Researcher: The target is a DUF4404 family protein from Amycolatopsis, possibly just one domain of it.

Target sequence: MGDRFDLRGAHVSGSAVGSHSRVYHQSGPGLPVADLLAALAAARADIVAAAPEADRDEVRAEVGKIEEELQRDTPRGTVVANRWQTVTTVVGAISEPLVKITELITKLFG

Starting minibinder: SEAEQDAELAELKAMLGDNPINQFAYNYIMNVKAKIARLESQPASGKDAKKIRREIKKLKRDLREDIDILRSMIEAAQ

Predicted structure:
Amino acid sequence: MGDRFDLRGAHVSGSAVGSHSRVYHQSGPGLPVADLLAALAAARADIVAAAPEADRDEVRAEVGKIEEELQRDTPRGTVVANRWQTVTTVVGAISEPLVKITELITKLFG
Amino acid sequence: SEAEQDAELAELKAMLGDNPINQFAYNYIMNVKAKIARLESQPASGKDAKKIRREIKKLKRDLREDIDILRSMIEAAQ
Repeated sequence: MGDRFDLRGAHVSGSAVGSHSRVYHQSGPGLPVADLLAALAAARADIVAAAPEADRDEVRAEVGKIEEELQRDTPRGTVVANRWQTVTTVVGAISEPLVKITELITKLFG
Repeated sequence: SEAEQDAELAELKAMLGDNPINQFAYNYIMNVKAKIARLESQPASGKDAKKIRREIKKLKRDLREDIDILRSMIEAAQ
């Protein structure tokens, strides 16, 4: 906890202020929204395929809604968290893409 | 109402368990509360006062919704 919160200002680098021109709690030069969007795009087909066949349209839609939220001016971490929980619950299996995306969401928002 | 909200968040914190998604949602909510506190500590006058008040109002509405979402997430995990 200590290093993670303090390091948002110090460990994320001296340019955190530059990319953080407003009071946003997701700012940071090493972990922008683009990294999470790229990870979602790269894993999308695998995530959907891992879902039960009957649920694949729902999972695809939920991933899309996460991507839409991430593209807003001020993405809300709770909205992303809620939709991602739905995806992970439906898919049910632990996999590398799910773990990686959970970690990126946590780093971006929290 | 702030005291009631703090009591609600303490209740939800106790219910998070080891679920990492619920834990991060809680931490996000606490960061929103901290942002509201920082904005409220700024002078109430000046060019940006209306913009700051508008931002605070929006964040407080979002915070209420965020807390409701976290409760729903926790209940779904039970």

Modeller: Every structure here, and every gain, loss or unchanged result, is a computational estimate rather than a measurement.

Researcher: Tell me whether N22L leaves the binder binding the target better or worse than the starting design.

Modeller: Far better, by prediction. Asn22, in the binder's second helix, hydrogen-bonds to the target's Gln85, which leucine only grazes. The pose shifts: the binder's Met73 backbone now bonds to Gln85 and its Pro20 meets the target's Thr102, while its Tyr28 loses a bond to the target's Gly77 backbone. The gain may come from this repositioning. This design becomes the template, the best so far, on which further changes are made.

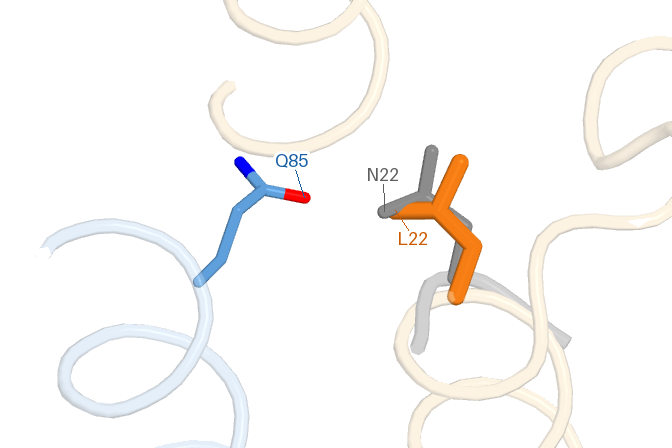
N22L beside the target's Gln85, with the old side chain gray, the new one orange and target residues blue. The close-ups each come from a single predicted structure, whose polar contacts are dashed; the text follows the consensus of the predictions, so the two can differ.

Researcher: Does the I69H variant retain, exceed or fall short of the template's binding?

Modeller: It is predicted to fall far short. Ile69, in the third helix, rests against the target's Thr78 and Asn82. Histidine only brushes Thr78, and the pose moves. A flat, polar ring probably fits here less well than a compact, branched side chain.

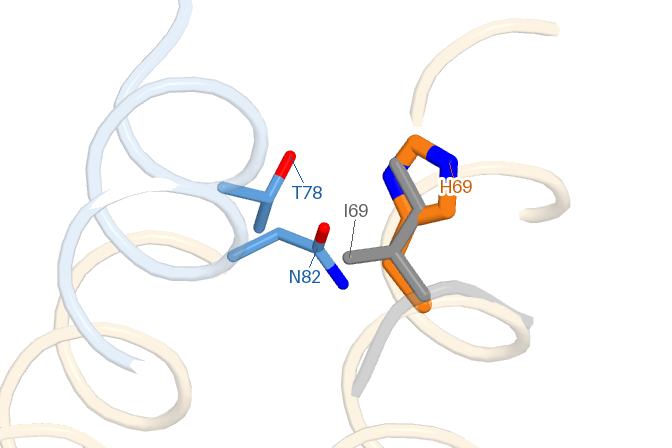
I69H with the target's Thr78 and Asn82.

Researcher: What is your best estimate of whether A25Q strengthens, weakens or preserves binding?

Modeller: It weakens it greatly, by this estimate. Ala25, in the second helix, lightly touches the target's Thr78 and Ala81. Glutamine yields no reliable model of the complex, so I can only infer that a long side chain lacks room.

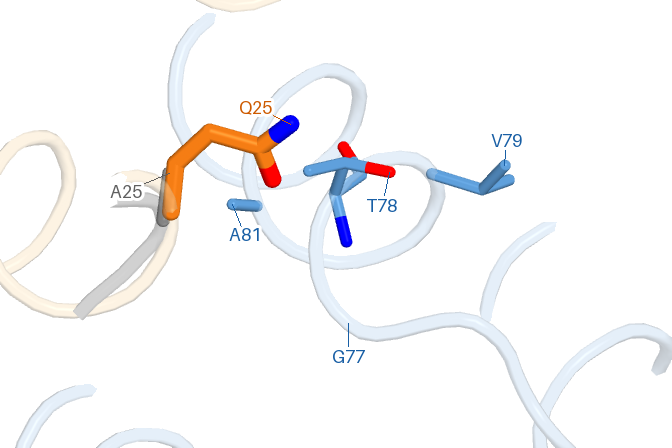
A25Q laid onto the earlier pose, with the target's Gly77, Thr78, Val79 and Ala81.

Researcher: True or false: D62E would boost affinity.

Modeller: False; predicted affinity stays about level. Asp62, in the third helix, lies against the target's Arg76 and hydrogen-bonds to it through the binder's backbone. Glutamate keeps both contacts despite a shifted pose, plausibly because the charge is the same and a backbone bond depends little on side-chain length. The template keeps Asp62.

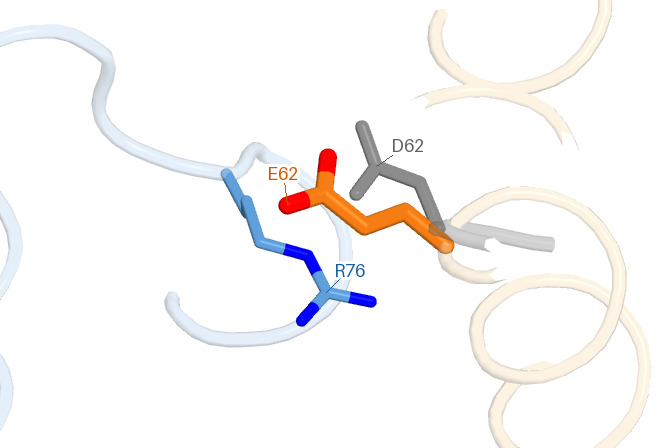
D62E with the target's Arg76.

Researcher: With A14K, does the binder hold the target more or less tightly than the template does?

Modeller: Neither; modelled binding looks about equal. The pose moves, but position 14 is in the first helix, and neither alanine nor lysine makes lasting contact with the target. Ala14 stays.

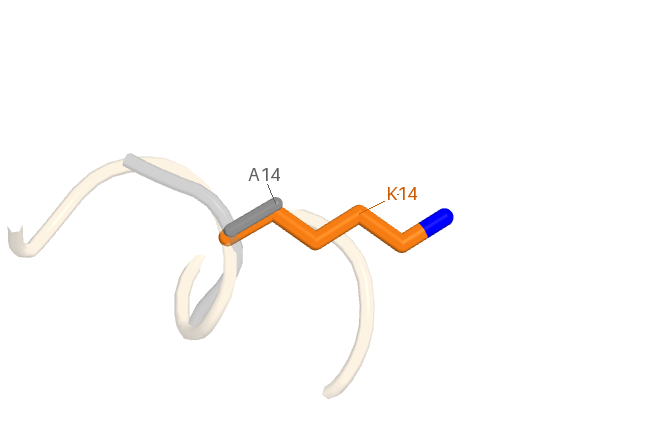
A14K, with no target residue near enough to draw.

Researcher: Determine whether D66K retains, exceeds or falls short of the template's binding.

Modeller: It falls far short in the prediction. Asp66, in the third helix, forms a salt bridge with the target's Arg76, and both touches and hydrogen-bonds to its Thr78. With lysine, no dependable pose emerges. Losing the acid probably breaks this network, and a positive charge beside arginine may add repulsion.

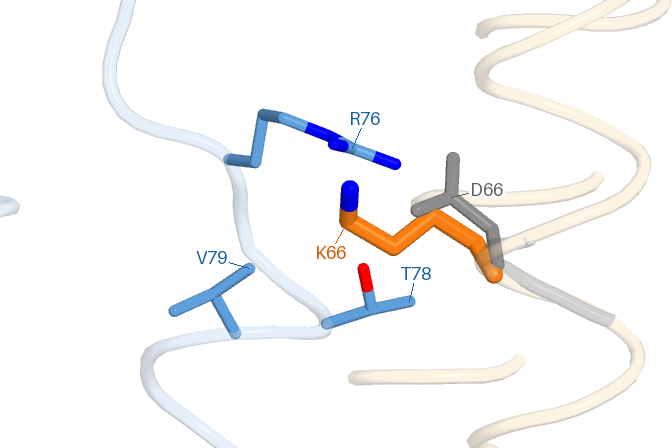
D66K laid onto the earlier pose, with the target's Arg76, Thr78 and Val79.

Researcher: Would you estimate that Y28A strengthens, weakens or preserves binding?

Modeller: It weakens it, by this estimate. Tyr28, in the second helix, spreads across the target's Arg76, Gly77, Thr78 and Phe109. Alanine reaches only Gly77, and the pose shifts. Glycine has no side chain, so it leaves a surface that a broad ring can cover and a methyl group probably cannot.

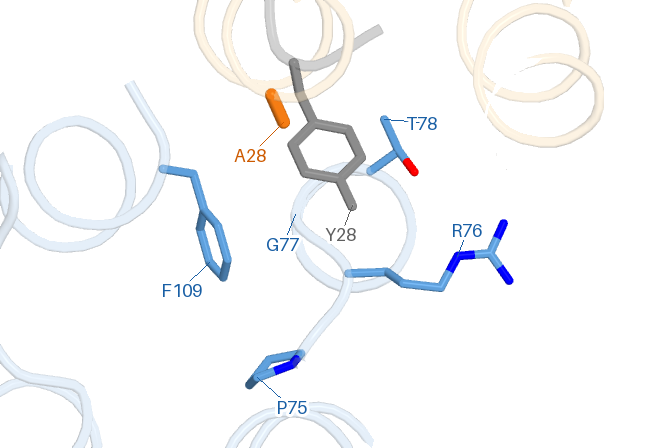
Y28A with the target's Pro75, Arg76, Gly77, Thr78 and Phe109.

Researcher: True or false: M73F would raise affinity.

Modeller: False; predicted affinity drops sharply. Met73, in the third helix, nestles against the target's Ala81, Asn82 and Gln85, with its backbone bonded to Gln85. The phenylalanine variant cannot be placed with confidence. Both residues are hydrophobic, so shape is the likely problem: methionine can bend where a ring cannot.

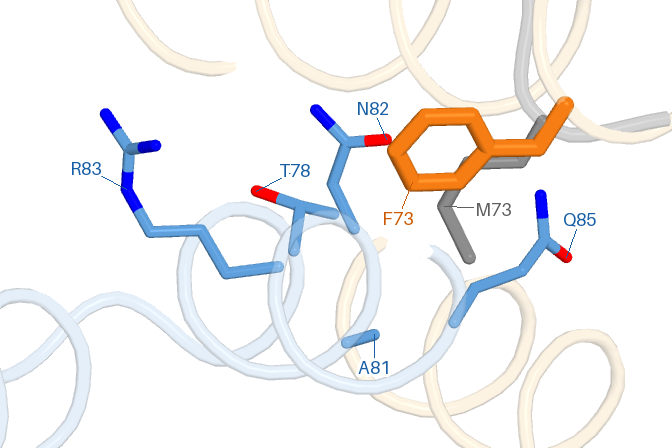
M73F laid onto the earlier pose, with the target's Thr78, Ala81, Asn82, Arg83 and Gln85.

Researcher: Tell me whether the Y28M variant binds better or worse than the template.

Modeller: Far worse, as modelled. Methionine loses the target's Arg76 and only skims Gly77, Thr78 and Phe109. As the pose shifts, the binder's Pro20, Ile21 and Ile29 lose the target's Thr102, Trp84 and Thr78, respectively. A flexible chain seems a poor substitute for the ring, though that alone doesn't explain why it fares worse than alanine.

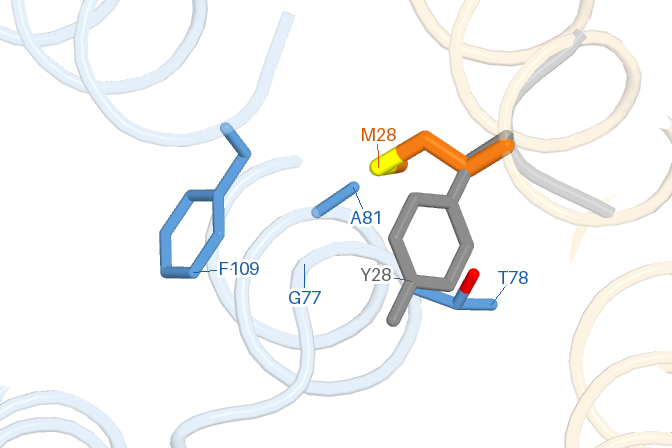
Y28M with the old binder laid onto the new pose, beside the target's Gly77, Thr78, Ala81 and Phe109.

Researcher: Does A25V retain, exceed or fall short of the template's binding?

Modeller: It falls short, by prediction. Like alanine, valine hardly touches the target's Thr78 and Ala81, but the pose moves. The binder's Tyr28 regains its bond to Gly77, while Ile21 loses the target's Ala81 and Trp84, and Pro20 loses Thr102. Taken with glutamine, this suggests that bulk at position 25 pries the surfaces apart.

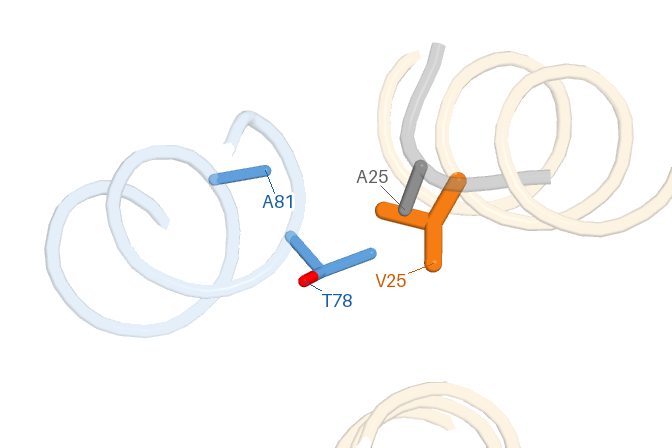
A25V with the target's Thr78 and Ala81.

Researcher: Could you estimate whether I69T strengthens, weakens or preserves binding?

Modeller: It roughly preserves it, by this estimate. In a shifted pose, threonine keeps the target's Asn82 but gives up Thr78. It branches close to the backbone as isoleucine does and histidine does not, so compact shape may matter more than hydrophobicity. The template keeps Ile69.

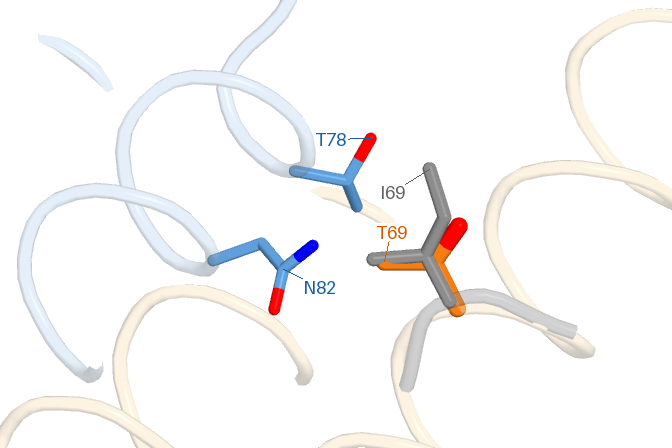
I69T with the target's Thr78 and Asn82.

Researcher: True or false: I21Q would boost affinity.

Modeller: False; computed affinity falls steeply. Ile21, in the second helix, contacts the target's Ala81, Trp84, Gln85 and Thr88, and glutamine holds only Gln85. The pose shifts and Pro20 loses Thr102. The binder's Tyr28 bonds to Gly77, and its Glu65 and Ile69 settle against the target's Arg76 and Val79, without making up the loss. A polar amide probably suits the greasy patch around Trp84 poorly.

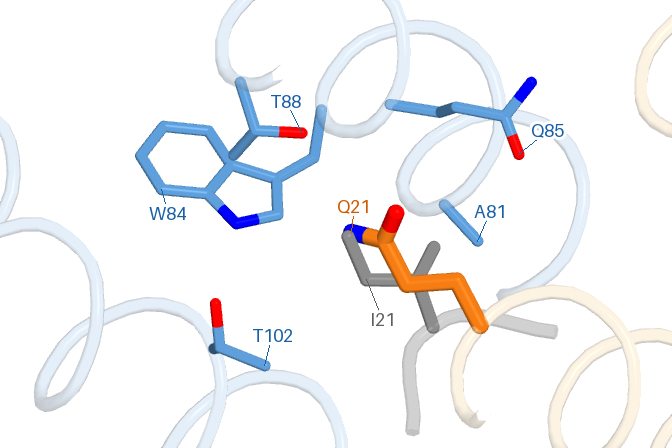
I21Q with the target's Ala81, Trp84, Gln85, Thr88 and Thr102.

Researcher: Does I21M leave the binder gripping the target better or worse than the template does?

Modeller: Neither; predicted binding is about equal. Of isoleucine's partners, methionine keeps only the target's Ala81. Again the pose moves, Tyr28 bonds to Gly77 and Pro20 loses Thr102. The contacts hardly explain the difference from glutamine, but nonpolar character may be what counts. Ile21 stays.

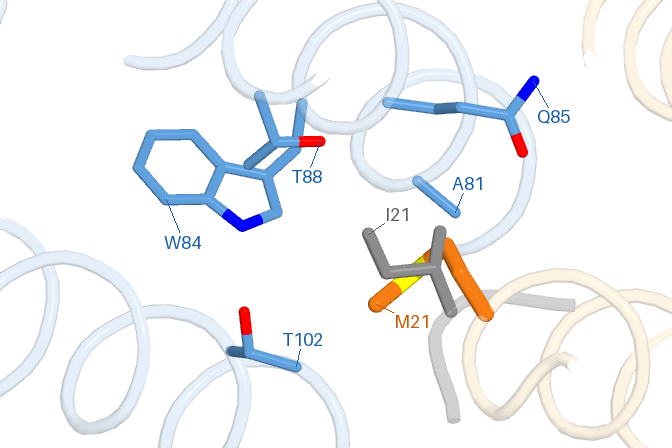
I21M with the target's Ala81, Trp84, Gln85, Thr88 and Thr102.

Researcher: Determine whether D66Y retains, exceeds or falls short of the template's binding.

Modeller: It is predicted to fall far short, with no trustworthy pose. Tyrosine cannot replace aspartate's salt bridge to the target's Arg76 and may crowd Thr78. Since a neutral residue fails as lysine does, repulsion cannot be the whole story; the small acid itself seems to matter.

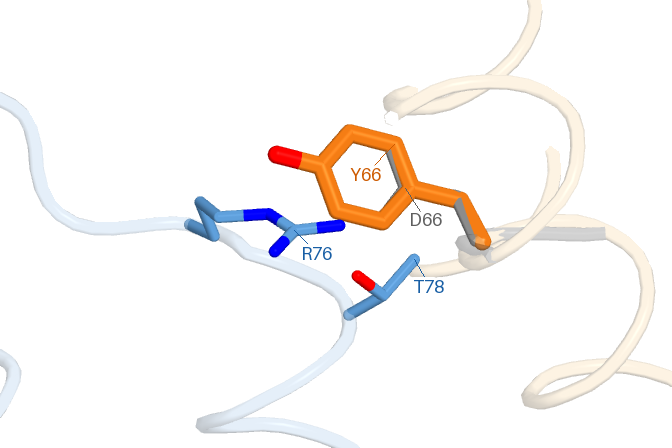
D66Y laid onto the earlier pose, with the target's Arg76 and Thr78.

Researcher: What is your best estimate of whether F24M strengthens, weakens or preserves binding?

Modeller: It strengthens it greatly, by this estimate. Phe24, in the second helix, lies against the target's Ala81, Ile105 and Thr106, and methionine keeps those partners. The pose shifts, bringing the binder's Asn27 against the target's Gly110 and taking Pro20 off Thr102. The contacts say little about so large a gain, though a flexible hydrophobic chain may seat better than a rigid ring. This becomes the template, carrying N22L and F24M.

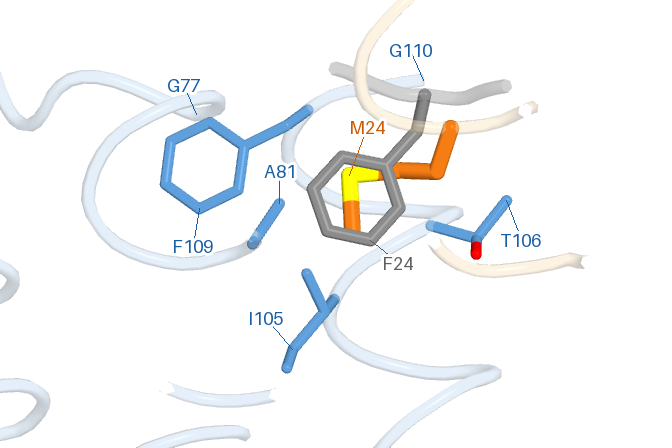
F24M with the target's Gly77, Ala81, Ile105, Thr106, Phe109 and Gly110.

Researcher: True or false: Y28F would raise affinity over that template.

Modeller: False; predicted affinity goes down. Without the hydroxyl, the ring keeps the target's Gly77 and Phe109 but trades Arg76 and Thr78 for Ile105, Thr106 and Gly110. In the shifted pose, the binder's Asn27 loses Gly110, Ile29 loses Thr78, and Asp66 loses its hydrogen bond to Thr78. The hydroxyl may help hold the ring toward the polar Arg76 side.

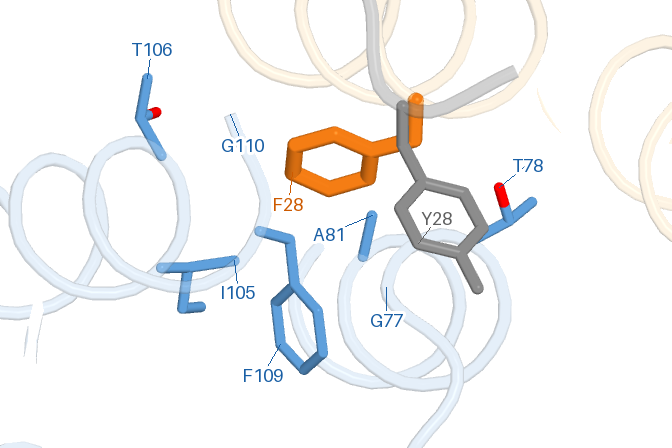
Y28F with the target's Gly77, Thr78, Ala81, Ile105, Thr106, Phe109 and Gly110.

Researcher: Tell me whether the M24Q variant binds better or worse than the template.

Modeller: Worse, as modelled. Glutamine keeps the target's Ile105 and Thr106 but loses Ala81, and a new hydrogen bond from the binder's Asn27 to the Gly110 backbone does not compensate. Glutamine is flexible and close to methionine in size, so this spot probably also needs a nonpolar side chain.

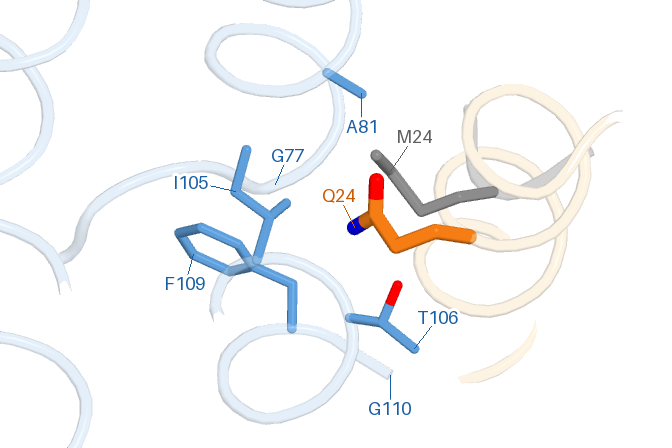
M24Q with the target's Gly77, Ala81, Ile105, Thr106, Phe109 and Gly110.

Researcher: Which design comes out best across the rounds?

Modeller: The one with N22L and F24M, which has a confidently modelled interface and is predicted to bind far better than the start.

Its sequence is: SEAEQDAELAELKAMLGDNPILQMAYNYIMNVKAKIARLESQPASGKDAKKIRREIKKLKRDLREDIDILRSMIEAAQ

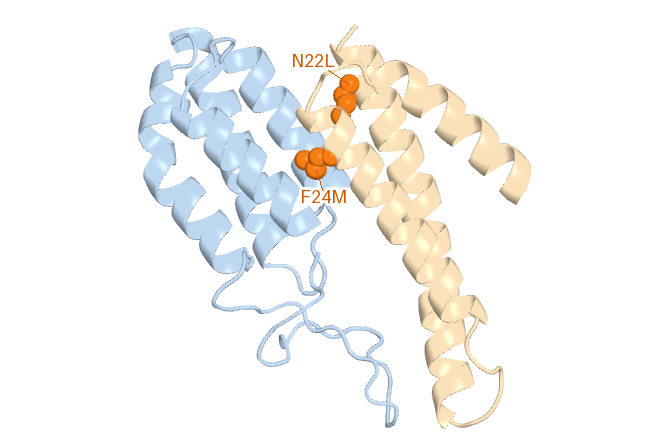
The whole final complex, with the target pale blue, the binder pale orange and the changed side chains as orange spheres.

Researcher: What does this target want from a binder?

Modeller: The predictions favor an interface carried by the binder's second and third helices. On the second, they favor isoleucine or methionine at 21, facing the target's Ala81, and methionine at 24, against Ala81, Ile105 and Thr106. Leucine beats asparagine at 22, alanine suits the tight spot at 25, and tyrosine at 28 covers the target's Arg76 to Thr78 and Phe109.

On the third, they favor acids around the target's Arg76. Asp62, Glu65 and Asp66 all form salt bridges to it in the final model, with Asp66 also bonding to Thr78 and glutamate tolerated at 62. Position 69 suits isoleucine or threonine, and 73 suits methionine, both beside the target's Asn82.

They argue against glutamine at 21 or 24, added bulk at 25, replacing Tyr28, giving up the acid at 66, and rings at 69 or 73.